Mutating a minibinder against pyrrolidone-carboxylate peptidase

The target is pyrrolidone-carboxylate peptidase from Pyrodictiaceae.

Target sequence: MQGRVLVTGFMVFAGYQFNPSEWIAATLDGQVIEGYRVHSLVLPVSLRRALPILKEHLETLKPQVVLGLGLAPRARKVTVELVAVSLAHYPDYPDEDGYRADLQLLDNGGLRTYTTRIPLEAVRACRGKGYPVTVSVSVGTYLCNAVAYAIHRYAHHNNAIGGFLHLPPTTELAHRHGLTNTTPLWLELETVKCILRETIRLLHKAPGKL

Starting binder: MEDEEKTIKKFIKMSKKEKKKFLYDLLREIFKNEDDFIEDDFDDEDFNEFIAEYINKLSEEERDFFFILFLIYLVFN

Predicted structure:
């Protein structure tokens, strides 16, 4: 009866002392937003471990809404990623397990993309209310893209909502690492909540539209 | 029909300037009906909003090919 949301985040990695995606996912865990119960999952920054963990949770929970979160040090706003690609490519630096992907396909479907299913109307509603949210076509080819691709693919195959949000550094994180872009953590949280709230409200208005 | 994997490998070996020109040529072909598309700045917020309006109007092949190359170009800065 109750709708289910899965919110994912990433563990701390690459010398950062804090990962807002982990904190926000954990904070939302157990909350009810527009009648949907939020479940959280914090993923390792490891291609070979993160994707099987995510797959198992998606198959078990079968959420109607999946929202991946990740830190983007250069982002200036909470950023809805419009597209993810079936390619992992980070030959110049390792993930958490020391693995370096070199033009690695993420599934057996060849080179392809999956677009976000977060409604643009929800993004515009939150921006119109003053929340710091924008869109992007440049998700990268590292772990955030791999997770976004898996989420977007799940959503398309299951007629669910799936999307990925890049989070800018928080004020505390930006200061400690010399980053100039900053968004308070509470505002990042409220922006993520706004996106979830407005997305679920649109599902209620047009449930067959998906 | 050109092998997409061969093209990706060739693209990766291009210089940054060659990659940028290749991507601009693709954008011109994809959006040849749009007079106001952005030629010099892929990260411009106006460009992202423009693409957001049209991303689902692209054929799957156009979307896949361009955005895979585009992400590789951004990563190889």
């Amino acid at each position: 009866m109750q709708g289910r949301v899965l919110v994912t985040g990433f563990m701390v990695f690459a010398g950062y002392q804090f990962n807002p995606s982990e904190w926000i996912a954990a904070t939302l865990d157990g909350q009810v937003i527009e009648g949907y119960r939020v479940h959280s999952l914090v993923l390792p920054v490891s291609l070979r471990r993160a994707l099987p963990i995510l797959k198992e949770h998606l198959e078990t929970l079968k959420p109607q809404v999946v929202l991946g979160l990740g830190l983007a040090p250069r982002a200036r706003k909470v950023t809805v990623e419009l597209v993810a690609v079936s390619l992992a490519h980070y030959p110049d630096y390792p993930d958490e397990d020391g693995y370096r992907a070199d033009l690695q396909l993420l599934d057996n479907g060849g080179l392809r993309t999956y677009t976000t299913r977060i409604p643009l109307e929800a993004v515009r509603a939150c921006r119109g209310k003053g929340y710091p949210v924008t869109v992007s076509v440049s998700v990268g080819t590292y772990l955030c893209n791999a997770v976004a691709y898996a989420i977007h693919r799940y959503a398309h195959h299951n007629n669910a909502i799936g999307g990925f949000l890049h989070l800018p550094p928080t004020t505390e994180l930006a200061h400690r690492h010399g980053l100039t872009n900053t968004t308070p953590l509470w505002l990042e949280l409220e922006t993520v909540k706004c996106i979830l709230r407005e997305t679920i409200r649109l599902l209620h208005k047009a449930p067959g539209k998906l | 029909m050109e092998d997409e994997e061969k093209t990706i490998k060739k693209f990766i070996k291009m210089s940054k300037k060659e990659k940028k020109k290749f991507l601009y040529d693709l954008l011109r072909e994809i959006f040849k009906n749009e007079d106001d598309f952005i030629e010099d700045d892929f990260d411009d917020e106006d460009f992202n909003e423009f693409i957001a309006e049209y991303i689902n109007k692209l054929s799957e092949e156009e979307r896949d090919f361009f955005f895979i190359l585009f992400l590789i170009y951004l990563v190889f800065n």

All structures and binding effects here come from computation, not from measurement.

The first mutant changes the binder's glutamate 49 to aspartate and isoleucine 55 to proline, both in helix 3. Glu49 forms a salt bridge with target Arg127, and Ile55 rests on target Leu82, Val83 and Thr115. Predicted binding is much weaker, with no reliable placement on the target. Proline may disrupt the helix, and aspartate may be too short for the bridge. The starting binder remains the template, the design to beat.

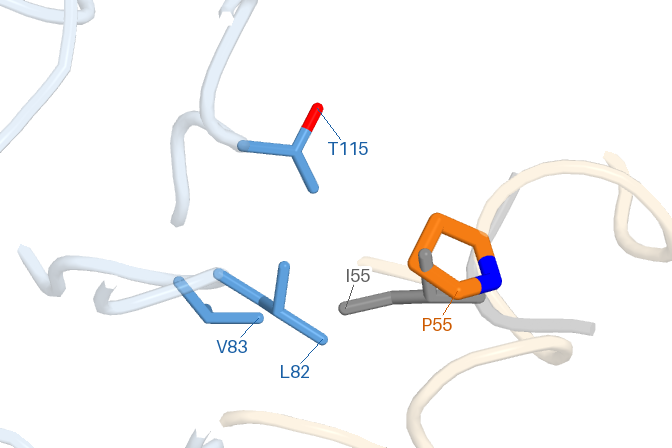
Isoleucine 55 to proline beside target Leu82, Val83 and Thr115, with the old side chain gray, the new one orange and target residues blue. Dashes in these pictures mark polar contacts in a single prediction; only those that persist from model to model count as bonds in the text.

Next come glutamate 53 to methionine, aspartate 64 to asparagine and isoleucine 68 to phenylalanine. Glu53 pairs with target Arg124. In helix 4, Asp64 hydrogen-bonds to target Thr113, and Ile68 touches target Val85, Leu111 and Arg112. Predicted binding is about the same, so the template stays. Asn64 keeps the hydrogen bonds, Phe68 lies against target Leu87 and Leu111, and Met53 gives up the salt bridge, which suggests that bridge is dispensable.

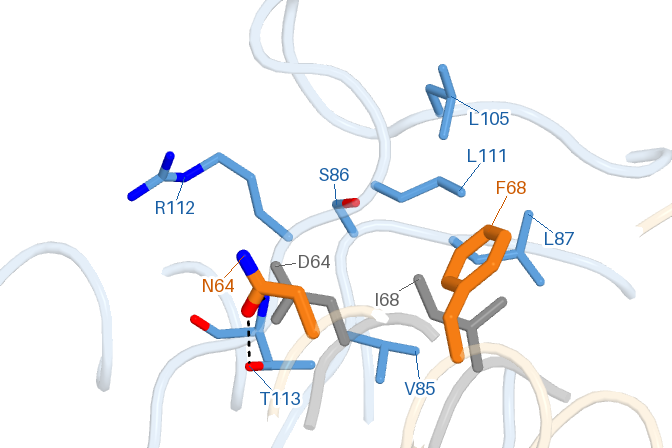
Aspartate 64 to asparagine and isoleucine 68 to phenylalanine, with target Val85, Leu87, Leu111, Arg112 and Thr113.

Alanine 52 to isoleucine is paired with glutamate 60 to alanine. Ala52 sits against target Leu82 and Leu120, while Glu60 has no lasting contact. The modelled interface deteriorates, and both mutations are dropped. The binder shifts, Ile52 meets target Val137 instead, and binder Glu45 loses target Lys77 and Thr134. A branched side chain is probably too bulky for the space alanine fills.

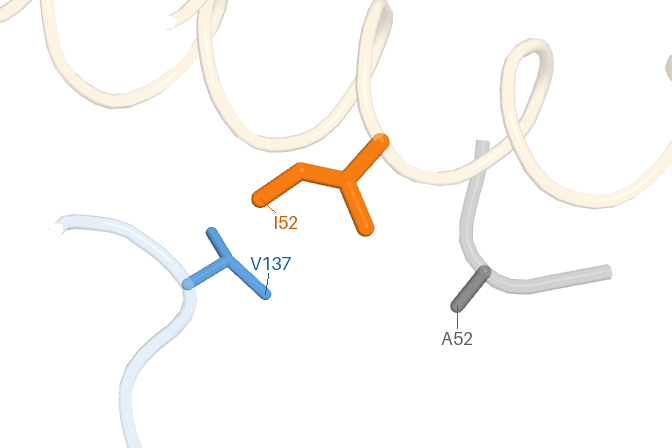
Alanine 52 to isoleucine near target Val137, with the old binder superimposed on the new pose.

Another mutant takes glutamate 49 to glutamine and phenylalanine 76 to alanine, altering the partners of target Arg127 and His89, respectively. It is a far poorer predicted binder and is discarded. No dependable pose emerges. Glutamine lacks the charge for a salt bridge and alanine lacks the ring, so either loss could be responsible.

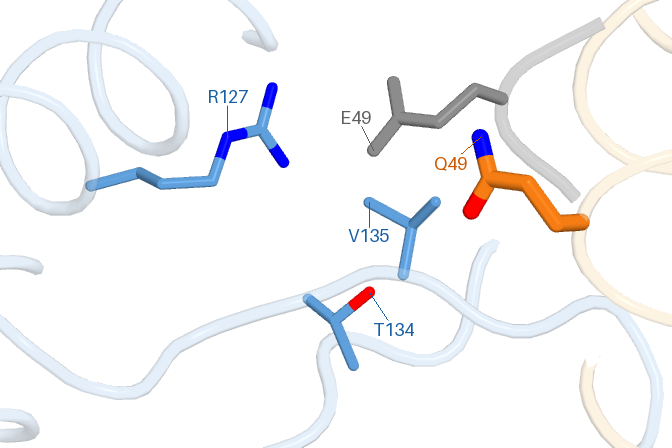
Glutamate 49 to glutamine near target Arg127, Thr134 and Val135, overlaid on the template's pose.

In helix 4, arginine 63 goes to glutamine, aspartate 64 to glycine and phenylalanine 67 to isoleucine. Arg63 and Asp64 hydrogen-bond to target Thr113, and Phe67 covers target Val83 and Val137. Predicted binding is far weaker, leaving the template unchanged. The model finds no convincing pose, plausibly because glycine removes hydrogen bonds and loosens the helix while isoleucine covers less hydrophobic surface.

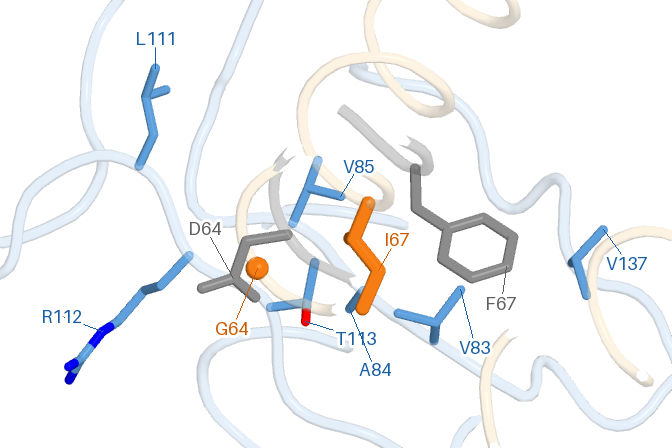
Phenylalanine 67 to isoleucine and aspartate 64 to glycine near target Val83, Thr113 and Val137, overlaid on the template's pose.

Now glutamate 60 changes to glutamine and valine 75 to serine, both in helix 4. Glu60 has no steady partner, and Val75 touches target Gly140 and Thr141. The modelled interface improves, making this the new template. Gln60 hydrogen-bonds to the backbone of target Thr113, and Ser75 stays against Thr141, although binder Arg63 loses its hold on target Thr113 and Thr115. Unlike a carboxylate, an amide can donate a hydrogen bond, which may explain the gain, but the serine could also contribute.

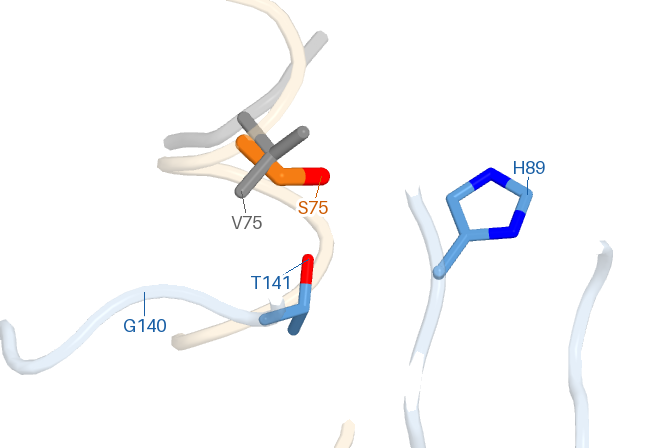
Valine 75 to serine with target His89, Gly140 and Thr141.

The following mutant combines lysine 9 to leucine with glutamate 45 to histidine. Lys9, in helix 1, makes no regular target contact, whereas Glu45, in helix 3, pairs with target Lys77. Predicted binding weakens sharply, and neither mutation is kept. Leu9 finds no partner, and His45 only grazes target Arg127 and Thr134. The lost salt bridge is the likelier cause.

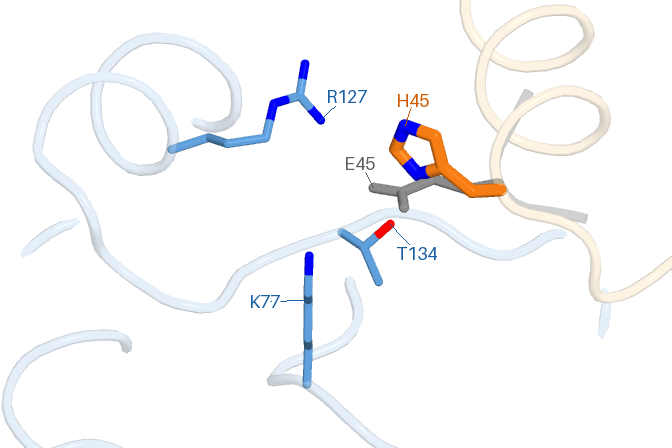
Glutamate 45 to histidine with target Lys77, Arg127 and Thr134.

Glutamate 53 to tyrosine comes with serine 75 to asparagine. Glu53 is the partner of target Arg124, and Ser75 touches target Thr141. The result is a much poorer predicted binder, so the template stands. There is no trustworthy pose to inspect. Methionine was tolerated at 53, so crowding by one of the larger side chains seems more plausible than the lost charge.

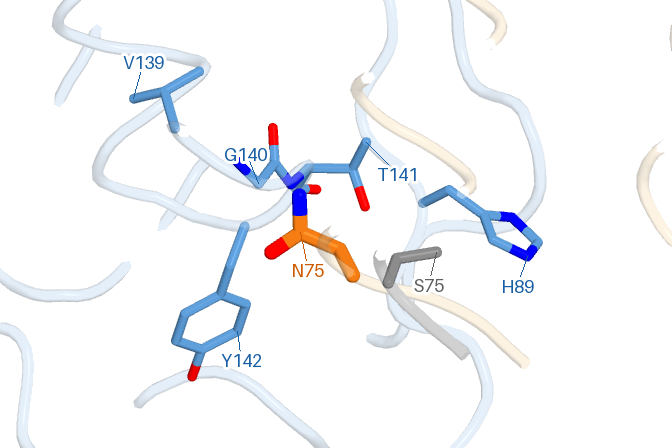
Serine 75 to asparagine near target His89, Gly140 and Thr141, overlaid on the template's pose.

Then arginine 63 becomes lysine and leucine 71 becomes asparagine. Arg63 now only brushes target Thr113 and Thr115, while Leu71, in helix 4, lies on target Val85 and the loop from Ser138 to Gly140. Predicted binding is stronger, and this mutant takes over as template. Lys63 stays peripheral, but Asn71 hydrogen-bonds to the backbone of target Val137, Val139 and Gly140. The amide probably satisfies exposed backbone groups that leucine can only cover.

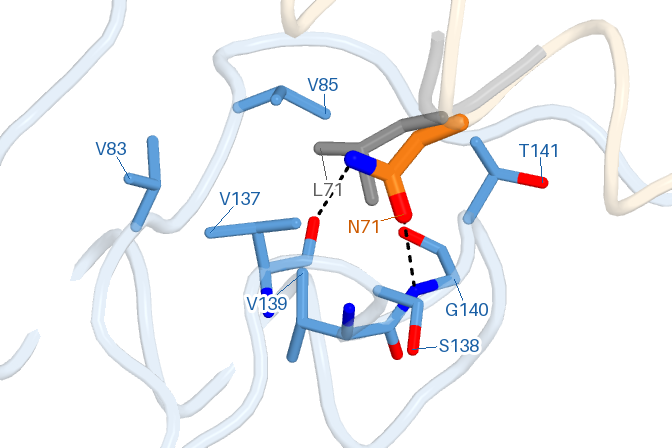
Leucine 71 to asparagine with target Val85, Val137, Ser138, Val139 and Gly140.

Helix 4 next receives isoleucine 68 to leucine, phenylalanine 70 to leucine and asparagine 71 to serine. Ile68 touches target Val85 and Leu111 through Thr113, Phe70 covers target Val137 and Ser138, and Asn71 bonds to the loop backbone. This is a poorer predicted binder and is set aside. Leu68 still finds hydrophobic partners, but Leu70 keeps only target Val137, and Ser71 merely touches target Val85. Serine looks too short to make the backbone hydrogen bonds.

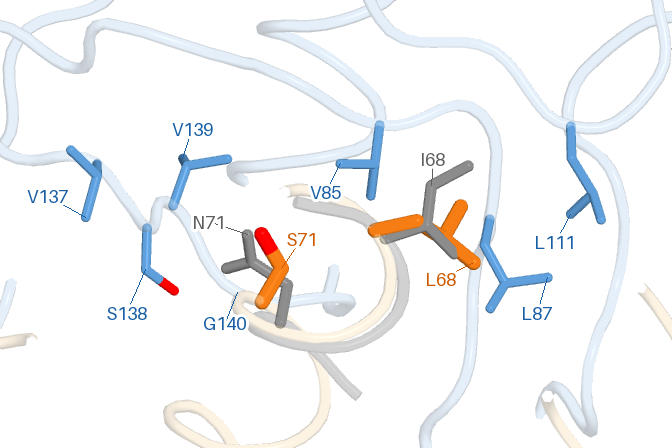
Isoleucine 68 to leucine and asparagine 71 to serine, with target Val85, Leu87, Leu111 and Val137 through Gly140.

Asparagine 48 to aspartate is tried with phenylalanine 76 to methionine. Asn48, in helix 3, touches target Val135 and Ser136 and hydrogen-bonds to the Val137 backbone, while Phe76 meets target His89. The modelled interface is essentially unchanged in quality, and the template is retained. The similarly shaped Asp48 preserves those contacts. Met76 loses target His89 at little apparent cost, which points suspicion for the earlier Gln49/Ala76 result toward binder position 49.

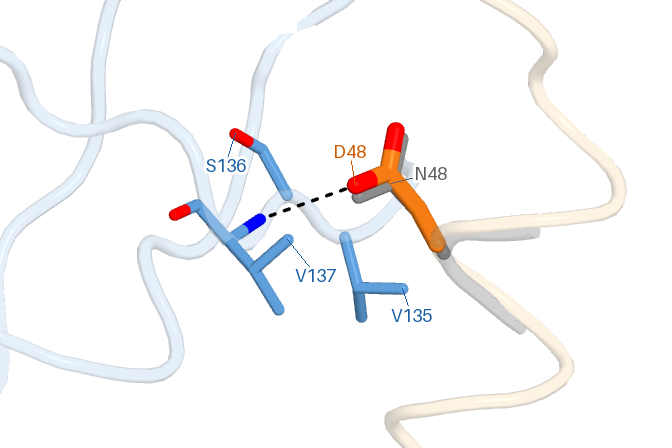
Asparagine 48 to aspartate with target Val135, Ser136 and Val137.

The next mutant has glutamate 45 to asparagine, isoleucine 55 to tyrosine and phenylalanine 76 to histidine. The old residues meet target Lys77, the Leu82/Val83/Thr115 patch and His89, respectively. Predicted binding is weaker, and none is carried forward. Tyr55 keeps its patch and His76 adds a hydrogen bond to the target His89 backbone. However, Asn45 has no steady partner, and binder Glu49 loses target Arg127. Those missing salt bridges probably outweigh the new bond.

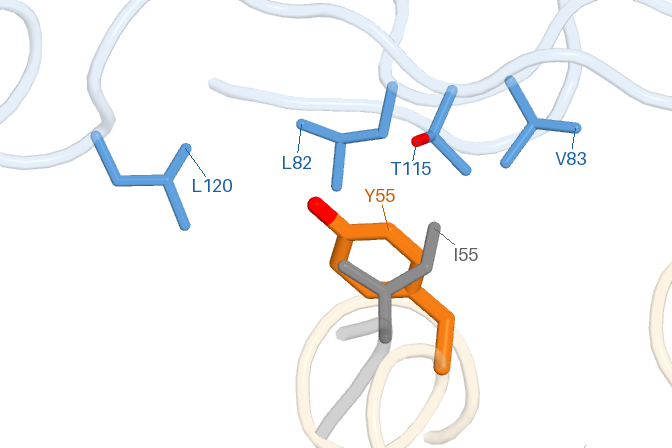
Isoleucine 55 to tyrosine with target Leu82, Val83, Thr115 and Leu120.

Isoleucine 12 to leucine, in helix 1, accompanies phenylalanine 70 to tyrosine. Ile12 touches target Leu103, and Phe70 lies over target Val137 and Ser138. Predicted binding holds level, so the template stays. Both replacements keep the same partners, as might be expected when hydrophobic bulk and the aromatic ring are conserved.

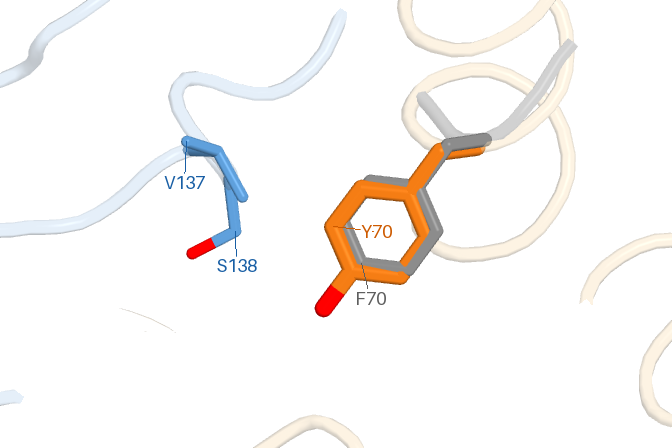
Phenylalanine 70 to tyrosine with target Val137 and Ser138.

Isoleucine 8 to leucine, isoleucine 55 to leucine and leucine 74 to methionine arrive together. Ile8, in helix 1, touches target Leu111, Ile55 sits on target Leu82, Val83 and Thr115, and Leu74, in helix 4, meets target Ser138. This mutant is a better predicted binder and becomes the template. All keep their partners, Leu8 also reaches target Leu103, and binder Phe76 picks up target Pro91, though some packing elsewhere is lost. A better hydrophobic fit or leucine's preference for helices may help, but the contacts single out no mutation.

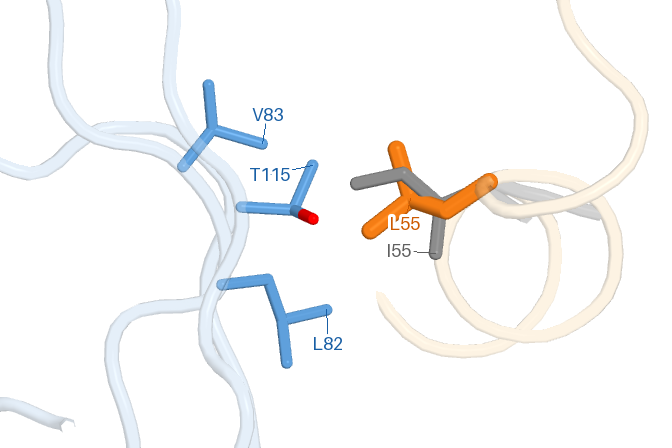
Isoleucine 55 to leucine with target Leu82, Val83 and Thr115.

Asparagine 48 to leucine joins alanine 52 to isoleucine and phenylalanine 70 to glycine. Asn48 bonds to the target Val137 backbone, Ala52 touches target Leu120, and Phe70 covers target Val137 and Ser138. The modelled interface deteriorates badly, and the mutant is dropped. Leu48 hardly reaches target Val137, Ile52 and Gly70 have no stable contacts, and binder Glu49 loses target Arg127. A missing hydrogen bond, extra bulk at 52 and the absent ring may all contribute.

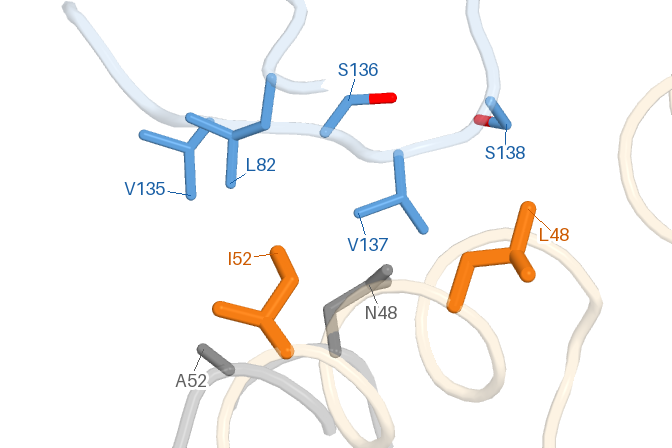
Asparagine 48 to leucine and alanine 52 to isoleucine near target Leu82 and Val135 through Ser138, with the old binder superimposed on the new pose.

Phenylalanine 70 to alanine is combined with asparagine 71 to glutamine. Phe70 rests on target Val137 and Ser138, and Asn71 bonds to the backbone of target Val137, Val139 and Gly140. Predicted binding is weaker, so the template is kept. Gln71 preserves those hydrogen bonds, whereas Ala70 loses contact, making the missing ring the more likely cause.

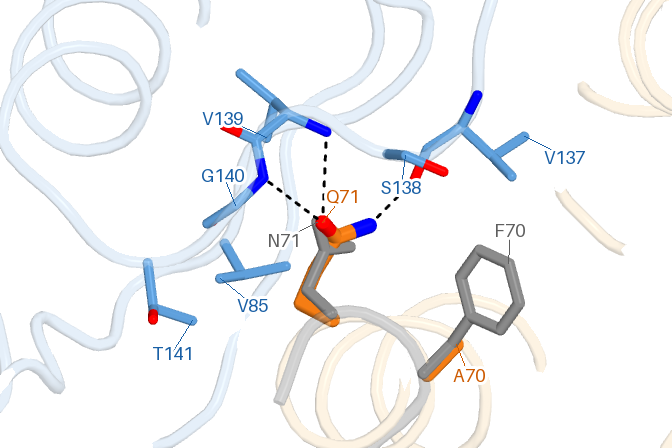
Asparagine 71 to glutamine and phenylalanine 70 to alanine, with target Val85 and Val137 through Thr141.

The best design is that template, carrying Leu8, Leu55, Gln60, Lys63, Asn71, Met74 and Ser75. It is a far better predicted binder than the start, with a confidently modelled interface.

Final binder: MEDEEKTLKKFIKMSKKEKKKFLYDLLREIFKNEDDFIEDDFDDEDFNEFIAEYLNKLSQEEKDFFFILFNIYMSFN

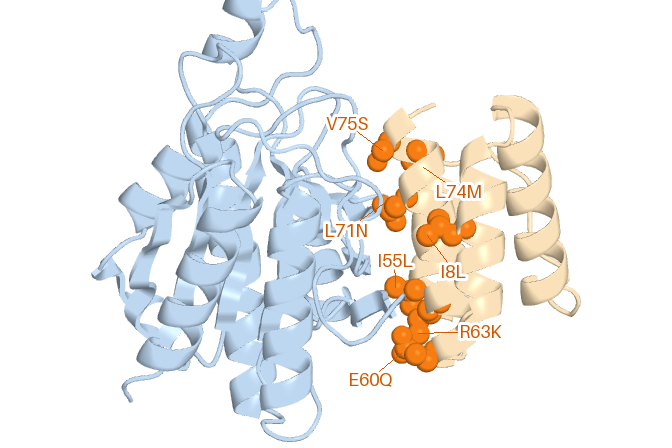
The final complex, with the target pale blue, the binder pale orange and side chains that differ from the start as orange spheres.

Although no mutation was tested alone, the predictions favor a hydrophobic face supported by well-placed polar groups. Binder positions 55, 67 and 68 suit hydrophobic side chains over target Leu82, Val83, Val85 and Val137, and positions 8 and 12 suit aliphatic ones against target Leu103 and Leu111. Binder position 70 prefers an aromatic ring, and 52 a small residue. On the polar side, the models favor glutamates at binder 45 and 49 for target Lys77 and Arg127, an amide at 71 for the target's Val137 to Gly140 backbone, asparagine or aspartate at 48 and 64, and glutamine at 60 for target Thr113.

The predictions argue against proline or glycine in the contacting helices, bulk at binder position 52, shrinking 70 or 71, and giving up the salt bridges to target Lys77 and Arg127.